User: The target is a carrier domain-containing protein from Burkholderiaceae, possibly just one domain of it.

Target sequence: MSLSMNNKGIESKVIEIVARTFDVDQSEITMDTIAADVDGWDSLAHATLVIRLEKNFNTTLDLKKASAAQSLGDIVSLIEASIK

Starting antibody Fv, with heavy (HC) and light (LC) chains each numbered sequentially: VH: EVQLQESGPSLVKPSQTLSLTCSVTGDSITRDFWSWIRKFPGNKLEYMGYINFVGSTYYHPSLKSRISITRDTSKNQYYLQLNSVTTEDTATYYCARIRGAYWGQGTSVTVSS VL: DIVLTQSPATLSVTPGDSVSLSCRASQSISKKLHWYQQKSHESPRLLIKYASKLESGIPSRFSGSGSGTDFTLSINSVETEDFGMYFCQQTRSLNATFGGGTKLEIK

Predicted complex (target, then binder):
């Protein structure tokens, strides 16, 4: 059974986690955000973020696909696919 | 401090492949996103594409059939290849780290017979 | 592609004047608009990121404003080192595009 959370709920939660992880204002983060837009979001921090997302959504993400994602929206799509 | 330096030929013949190198010091290319930008005569800038910290690439749609961006992490270098060049590819080529907008000095490339 | 239109193409001023440069986007880009300066034989230098955030080391006489489609770079009391080209860039899309530039020149 999928979560009762809709796409906007998933987006909101991801934005919250990213904002908390990198200490940035949630209003600066959108589905078009890429890691290069956010200070401190280097490759190591990206791996840490993926682990946090997996724990929060109780799912497993392909790290290579998550790292190859062009935008935060692509990451959200990966999460959606993993939890259906 | 992060420094980027472009190198490669200043003259390329039409129909050949343009190959440029960006040498990076002060940061690892595996930590961030790295781009190529060019400036045409007449001061028009074009964003060509990037390679991210895992080696995945994005290319400008108008270039996607001709462009390749690759890297050598052991040399801390990344590369531009642009196939089948014409005189319209004459430009100054820059490499740049996207975060913090660190740019190389640029290298002038003329495509001419 | 998101088209950025900069105006005017050329702006002739005397040092000490205050000026405003315009960048208009063909569709909303929120605040994902950045301003660069490029002097002759130099690389572009980032001045303003996200429409209004002054980059570290840039003089406070530079400021930016706007959101959506209409953006302005302002220079209060132009100094002789400020002459050169000014470009806006959007990063709302992965196909980041640049405006055509405004040349700021001495009158």
């Amino acid at each position: 059974m999928s979560l009762s959370m809709n796409n906007k709920g998933i987006e909101s939660k991801v934005i919250e986690i990213v904002a908390r992880t990198f200490d940035v204002d949630q209003s600066e983060i959108t589905m078009d955000t890429i890691a290069a837009d956010v200070d401190g979001w280097d490759s190591l921090a990206h791996a840490t973020l993926v682990i946090r997302l997996e724990k929060n959504f109780n799912t497993t993400l392909d790290l290579k696909k998550a790292s190859a994602a062009q935008s935060l929206g692509d990451i959200v799509s990966l999460i959606e696919a993993s939890i259906k | 401090e992060v420094q980027l330096q472009e190198s490669g030929p200043s003259l390329v013949k039409p129909s050949q492949t343009l190959s440029l190198t960006c040498s990076v010091t002060g940061d690892s290319i595996t930590r961030d996103f790295w781009s190529w930008i060019r400036k045409f005569p007449g001061n028009k800038l074009e964003y060509m594409g990037y390679i991210n910290f895992v080696g995945s690439t994005y290319y400008h749609p108008s270039l996607k059939s001709r462009i390749s961006i690759t890297r050598d992490t052991s040399k801390n270098q990344y590369y531009l290849q642009l196939n089948s060049v014409t005189t319209e590819d004459t430009a100054t080529y820059y490499c740049a780290r996207i975060r913090g907008a660190y740019w190389g000095q640029g290298t002038s490339v003329t495509v001419s017979s | 592609d998101i088209v950025l239109t900069q105006s005017p193409a050329t702006l002739s001023v005397t040092p000490g004047d205050s000026v405003s440069l315009s960048c208009r986007a063909s569709q909303s880009i929120s605040k994902k608009l950045h301003w660069y300066q490029q002097k002759s034989h130099e690389s572009p230098r980032l001045l303003i990121k996200y429409a209004s955030k002054l980059e570290s080391g840039i003089p406070s006489r530079f400021s930016g404003s706007g959101s959506g489609t209409d953006f302005t770079l302002s220079i209060n009391s132009v100094e002789t080192e400020d002459f050169g080209m000014y470009f806006c860039q959007q990063t709302r899309s992965l196909n980041a595009t640049f405006g055509g530039g405004t040349k700021l020149e001495i009158k």

Reply: All structures and changes in binding here are predictions, not measurements.

User: Say whether HC F to S at position 53, with HC Y to S at position 58, raises binding.

Reply: It doesn't; predicted binding falls sharply. In the starting design, HC F53 in CDR-H2 lies against target D42, S43, H46 and S67, while HC Y58 only grazes target Q70. The variant cannot be placed reliably on the target. Serine probably leaves too much of the F53 patch uncovered, though either mutation could contribute.

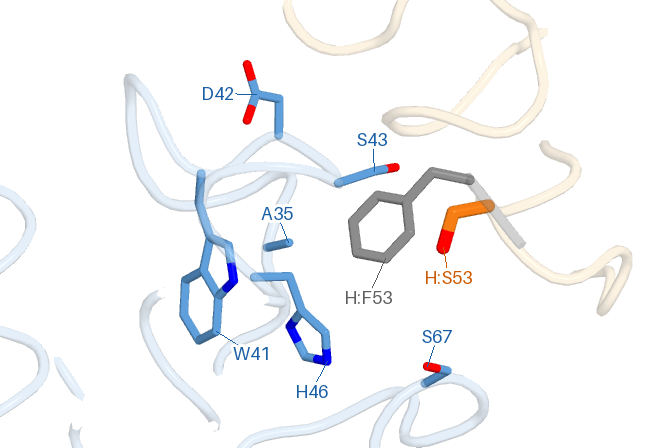
HC F to S at position 53 near target D42, S43, H46 and S67, with the old side chain gray, the new one orange and target residues blue. Each close-up shows one of several predicted models, with close polar atoms joined by dashes; some don't hold up in repeat predictions, and the text doesn't count them.

User: Would HC R to K at position 31, with HC F to W at position 53, help or hurt the interaction?

Reply: Hurt, according to the prediction. HC R31 makes a backbone-to-backbone hydrogen bond with target S43, whereas K31 only brushes the area. HC W53 reaches target A35 and W41 but leaves S67. HC R99 trades its bonds to the target V38 and W41 backbone for a bond to A36, and LC K53 loses its salt bridge to target E28. The larger ring may disturb its neighbours, but its effect can't be separated from the lysine's.

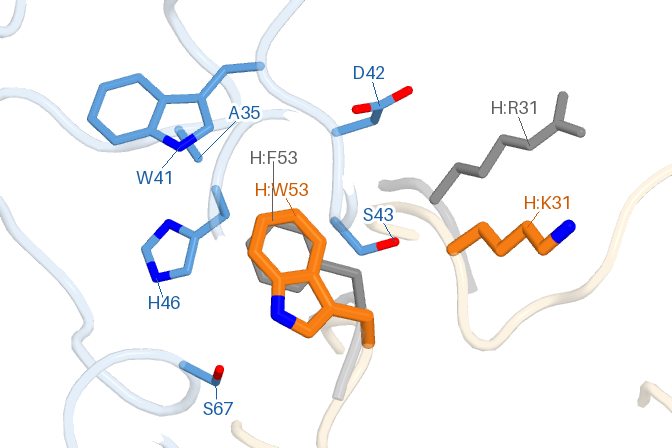
HC F to W at position 53 and R to K at position 31, with target A35, W41, D42, S43 and H46.

User: How do HC F to T at position 53 and LC L to V at position 94 change affinity?

Reply: They probably lower it greatly. The variant has no dependable bound arrangement. Threonine cannot cover the broad surface under HC F53, and valine shortens LC L94, which only skims target I34 and Q70. Losing the ring is a plausible cause, though untested on its own here.

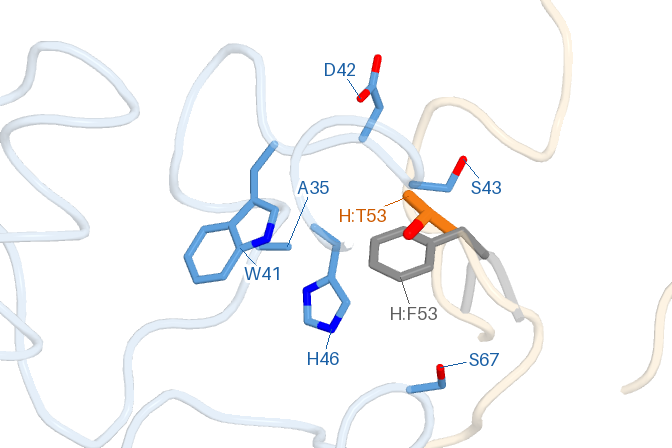
HC F to T at position 53, with target D42, S43, H46 and S67.

User: Characterise the binding outcome of HC F to W at position 33.

Reply: Essentially unchanged binding is predicted. HC F33 in CDR-H1 rests on target I34, A35 and A36. Tryptophan keeps the alanines, lets go of I34 and hydrogen bonds to the target W41 backbone. HC Y50 swaps its bond to target Q70 for contact with A36, HC R99 rearranges its backbone bonds, and LC Y50 gains a bond to the target D39 backbone. Gains and losses seem to cancel, and the starting design remains the running best.

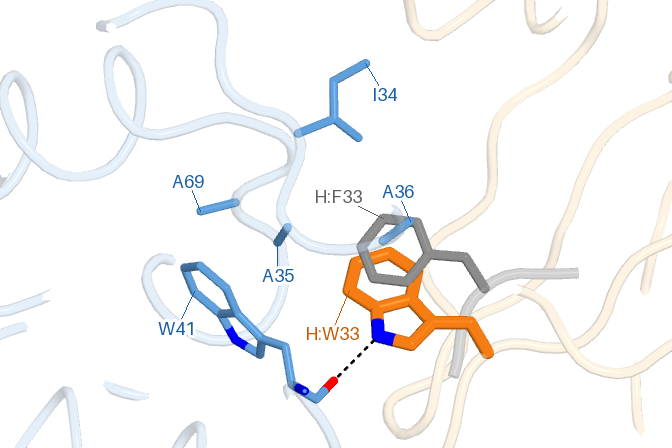
HC F to W at position 33, with target I34, A35, A36 and W41.

User: Say whether HC F to L at position 33, with HC F to Y at position 53, raises binding.

Reply: It doesn't; it lowers predicted binding. HC L33 hardly reaches the target alanines that phenylalanine covered. HC Y53 bonds to the target W41 backbone and meets A35, but leaves H46 and S67, and the HC R31 bond to target S43 disappears. The new contacts apparently don't repay those lost.

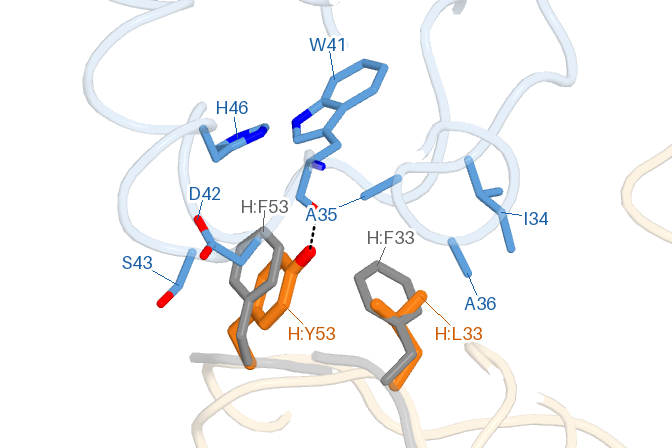
HC F to L at position 33 and F to Y at position 53, with target A35, A36, W41, D42 and S43.

User: Would HC F to W at position 33, with LC K to H at position 32, help or hurt?

Reply: Help, in the model. HC W33 again sits on target A35 and A36. In CDR-L1, the LC K32 salt bridge to target D37 gives way to a histidine that both hydrogen bonds to D37 and lies against it. LC T91 now does the same, while HC Y50 loses its bond to target Q70.

Since W33 alone was neutral, the histidine appears to make the difference, at least alongside W33. A snug polar pocket may suit D37 better than a flexible lysine does. Both mutations carry forward into the running best.

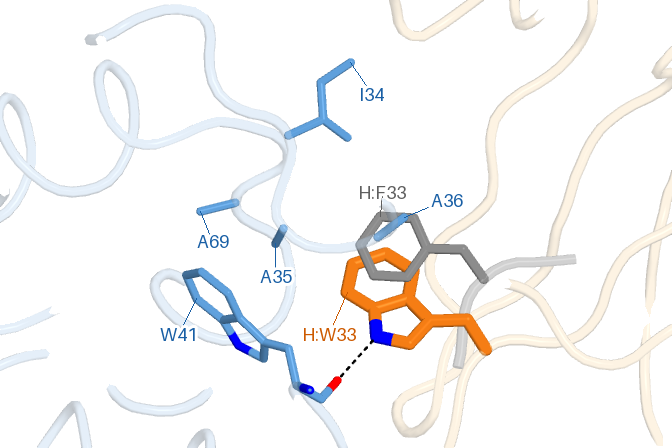
HC F to W at position 33, with target I34, A35 and A36.

User: How do HC D to F at position 32 and HC W to Y at position 33 change affinity?

Reply: They probably lower it a great deal. HC D32 lightly touches target W41 and D42, but F32 finds no lasting partner. HC Y33 covers target I34, A35 and A36, yet the antibody shifts, breaking the bonds from HC R31, N52 and R99 to the target S43, S67 and A36 backbone, respectively. Either mutation might reshape CDR-H1.

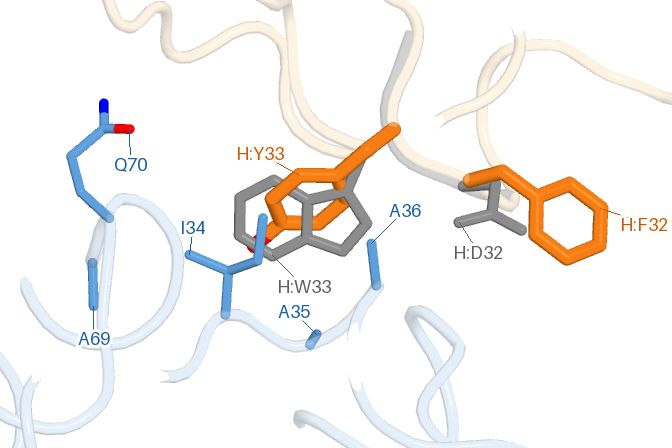
HC D to F at position 32 and W to Y at position 33 near target I34, A35 and A36, with the running best overlaid on the variant's pose.

User: Characterise the binding outcome of HC Y to H at position 50.

Reply: Severely impaired binding is predicted. In the running best, HC Y50 in CDR-H2 leans on target A36. Histidine makes no consistent contact, and HC S56 also comes away from target A68. The smaller, more polar ring is probably a poor partner for alanine's methyl group.

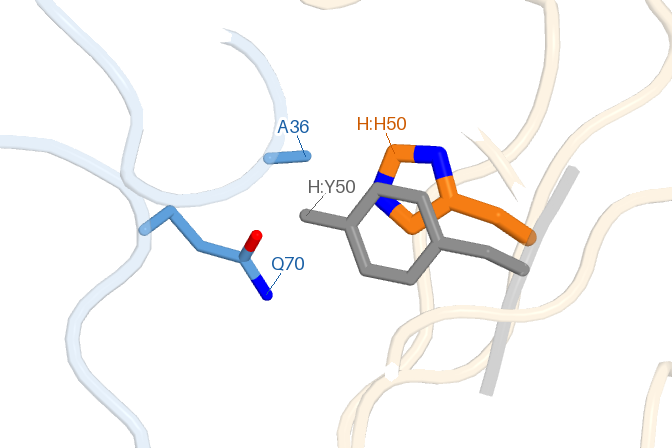
HC Y to H at position 50, with target A36 and Q70.

User: Say whether HC F to Y at position 53, with LC S to L at position 30, raises binding.

Reply: It doesn't; binding is expected to fall. HC Y53 keeps the ring's contacts with target D42, S43 and H46 and adds a hydrogen bond to H46. LC L30 touches target E28, where serine had no regular partner. Further hydrogen bonds form to target E28, A35 and Q70, so the contacts don't account for the decline.

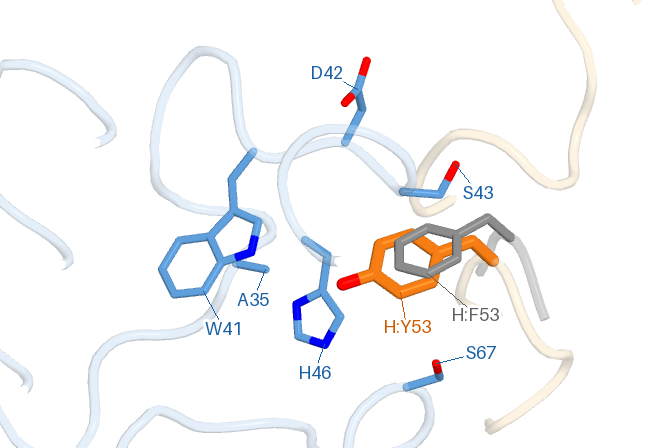
HC F to Y at position 53, with target D42, S43 and H46.

User: Would HC V to R at position 54, with HC Y to L at position 58, help or hurt?

Reply: Hurt badly, by the prediction. HC V54 in CDR-H2 sits against target S67, and arginine keeps that contact while adding a hydrogen bond. HC L58 meets target Q70 more fully than tyrosine did. These contacts don't explain the loss, although confining a long, charged side chain may be costly.

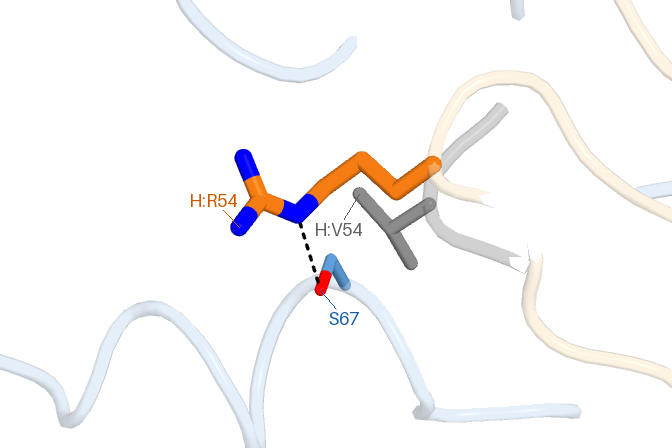
HC V to R at position 54, with target S67.

User: How does LC Y to E at position 50 change affinity?

Reply: It probably lowers it steeply. LC Y50 in CDR-L2 lies along target D37 and D39 and hydrogen bonds to their backbone. Glutamate gives that up and brings a negative charge near target E28 and D37, while HC R99 loses its bond to target A36. Repulsion and the missing ring probably both matter.

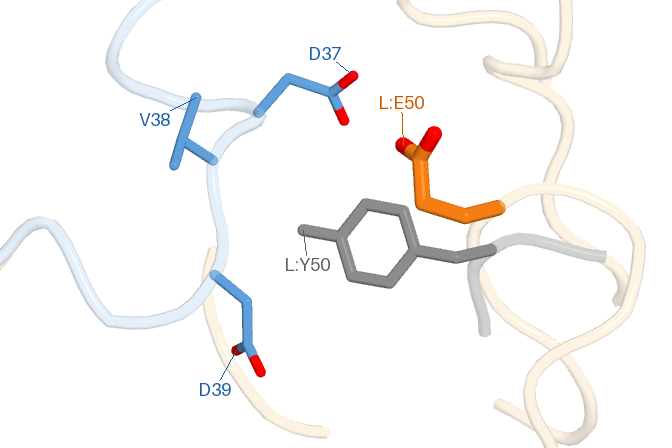
LC Y to E at position 50, with target D37, V38 and D39.

User: Characterise the binding outcome of HC F to Y at position 53 on its own.

Reply: Impaired binding is predicted. Tyrosine retains the contacts with target D42, S43 and H46, reaches S67 and hydrogen bonds to H46, and HC R99 gains a bond to the target A35 backbone. So the added hydroxyl is unfavorable by itself, despite the extra contacts. Perhaps stripping water from it costs more than its bond returns.

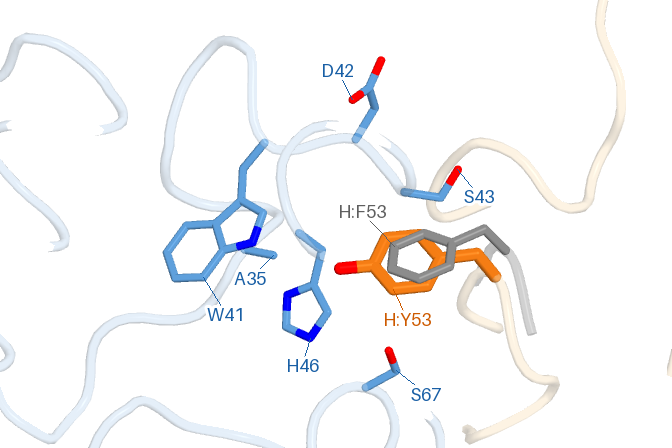
HC F to Y at position 53, with target D42, S43, H46 and S67.

User: Say whether HC Y to V at position 50, with LC K to Y at position 31, raises binding.

Reply: It doesn't; predicted binding drops heavily. No trustworthy complex emerges. HC Y50 had rested on target A36, while LC K31 was only at the fringe of target E28. Valine may be too short to reach A36, which would fit the histidine result, but the LC mutation could also contribute.

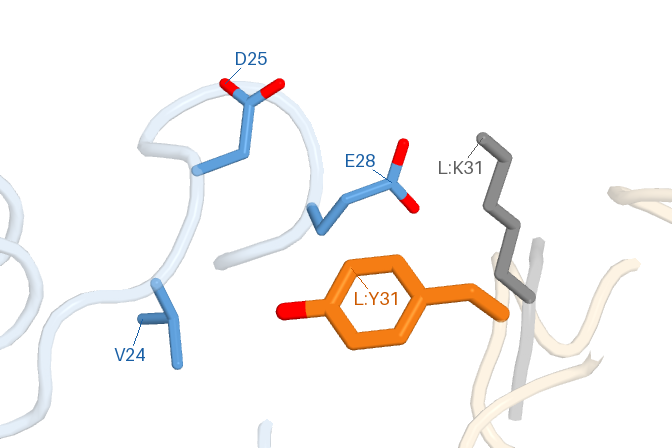
LC K to Y at position 31 near target V24, D25 and E28, with the variant overlaid on the running best's pose.

User: Would HC F to Q at position 53 help or hurt?

Reply: Hurt, and the predicted loss is large. Glutamine fails to hold the target D42, S43 and H46 patch, and the antibody moves. Bonds from HC R31, N52 and R99 break, while others form to target S27, A68 and Q70. This suggests that the phenyl ring anchors the surrounding interface.

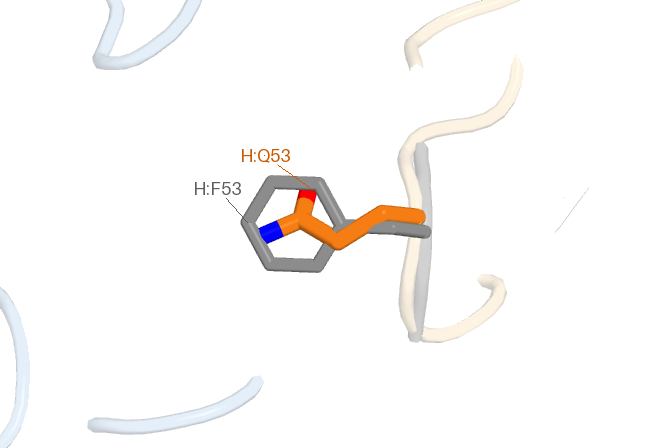
HC F to Q at position 53, with the running best overlaid on the variant's pose and no target residue near enough to draw.

User: How does LC L to D at position 94 change affinity?

Reply: It probably lowers it drastically. In the running best, LC L94 in CDR-L3 nestles against target I34 and Q70. With aspartate, the model cannot settle on a binding position. A charged group is a poor match for isoleucine, and the acidic target surface may repel it too.

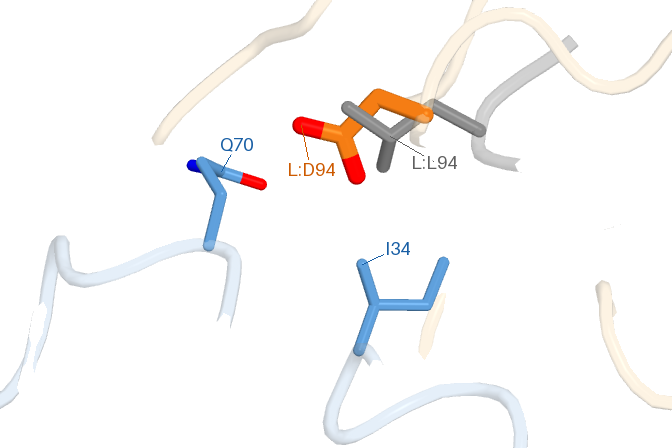
LC L to D at position 94, with target I34 and Q70.

User: Characterise the binding outcome of HC V to A at position 54.

Reply: Greatly improved binding is predicted. Valine presses against target S67, whereas alanine only just reaches it, and no new contact explains the gain. Removing the branched side chain may relieve crowding or let CDR-H2 sit more comfortably, which would also fit the poor showing of the arginine variant. HC A54 joins the running best.

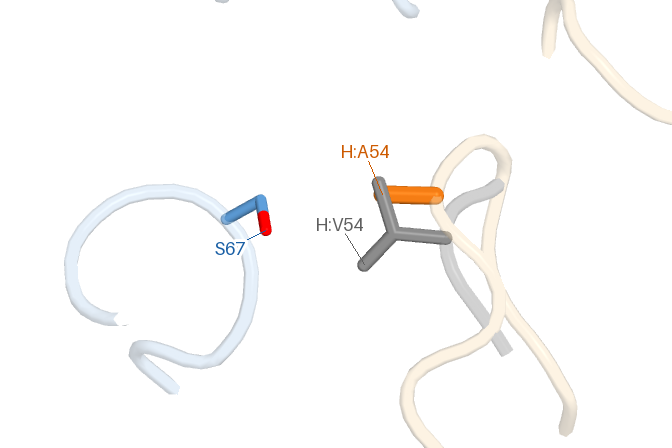
HC V to A at position 54, with target S67.

User: Say whether HC Y to N at position 50, with LC K to I at position 31, raises binding.

Reply: It doesn't; computed binding is much weaker. HC N50 loses tyrosine's hold on target A36. LC I31 touches target E28, which lysine did not steadily contact. The mutations aren't separated, but the result again suggests that HC position 50 needs tyrosine's reach.

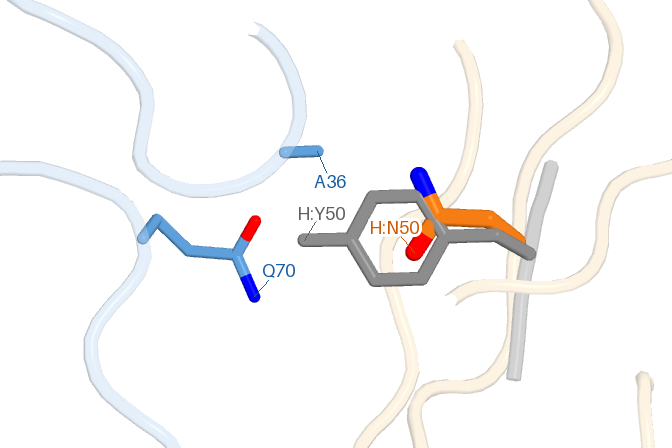
HC Y to N at position 50, with target A36 and Q70.

User: Would HC F to Q at position 53 help or hurt now that HC A54 is in place?

Reply: Hurt, again by a wide predicted margin. Phenylalanine still covers target D42, S43 and H46, and with glutamine the binding arrangement becomes uncertain. The neighbouring alanine apparently doesn't make the ring dispensable.

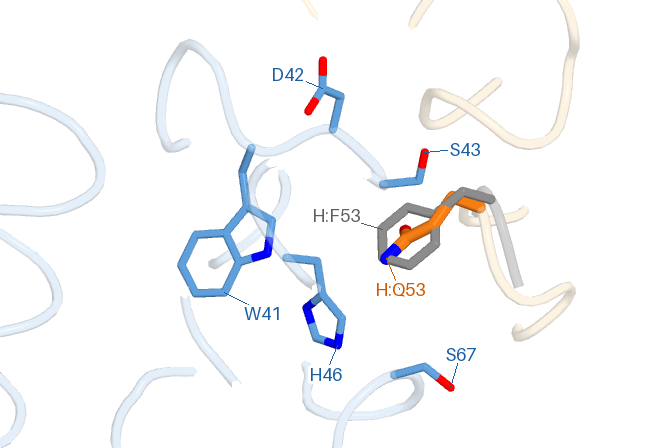
HC F to Q at position 53 near target D42, S43 and H46, with the variant overlaid on the running best's pose.

User: Which design is best overall?

Reply: The one with HC F to W at position 33, HC V to A at position 54 and LC K to H at position 32. It is predicted to bind far better than the start, with a confidently modelled interface.

Its sequence is: VH: EVQLQESGPSLVKPSQTLSLTCSVTGDSITRDWWSWIRKFPGNKLEYMGYINFAGSTYYHPSLKSRISITRDTSKNQYYLQLNSVTTEDTATYYCARIRGAYWGQGTSVTVSS VL: DIVLTQSPATLSVTPGDSVSLSCRASQSISKHLHWYQQKSHESPRLLIKYASKLESGIPSRFSGSGSGTDFTLSINSVETEDFGMYFCQQTRSLNATFGGGTKLEIK

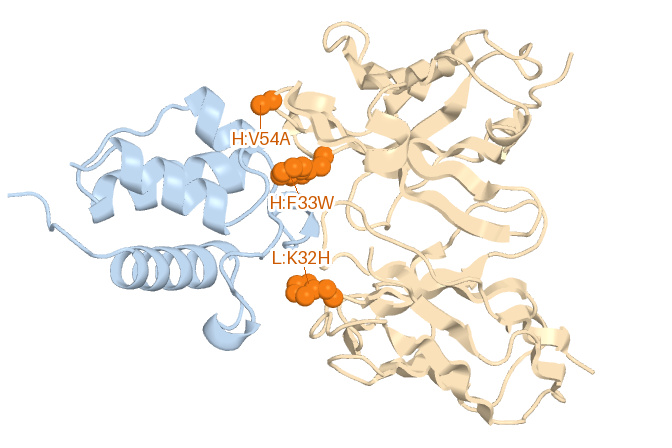
The whole final complex, with the target pale blue, the antibody pale orange and the side chains that differ from the start as orange spheres.

User: What does this target want from a binder?

Reply: The predictions favor aromatic rings over its compact patches: phenylalanine at HC 53 against target D42, S43 and H46, tyrosine at HC 50 on target A36, and tryptophan or phenylalanine at HC 33 over target A35 and A36. They also favor a small alanine at HC 54 beside target S67, and a hydrophobic leucine at LC 94 against target I34 and Q70.

Along the target's acidic loop, the favored design holds D37 with LC H32 and T91, bonds to the D37 and D39 backbone with LC Y50, and pairs D39 with LC K49. Hydrogen bonds from HC T30, R31, N52 and R99 complete the grip.

The predictions argue against acidic side chains at LC 50 or 94, smaller replacements at HC 50, and exchanging HC F53 even for tyrosine. An extra hydrogen bond is not enough reason to keep a mutation, since several variants gain one and still lose predicted affinity.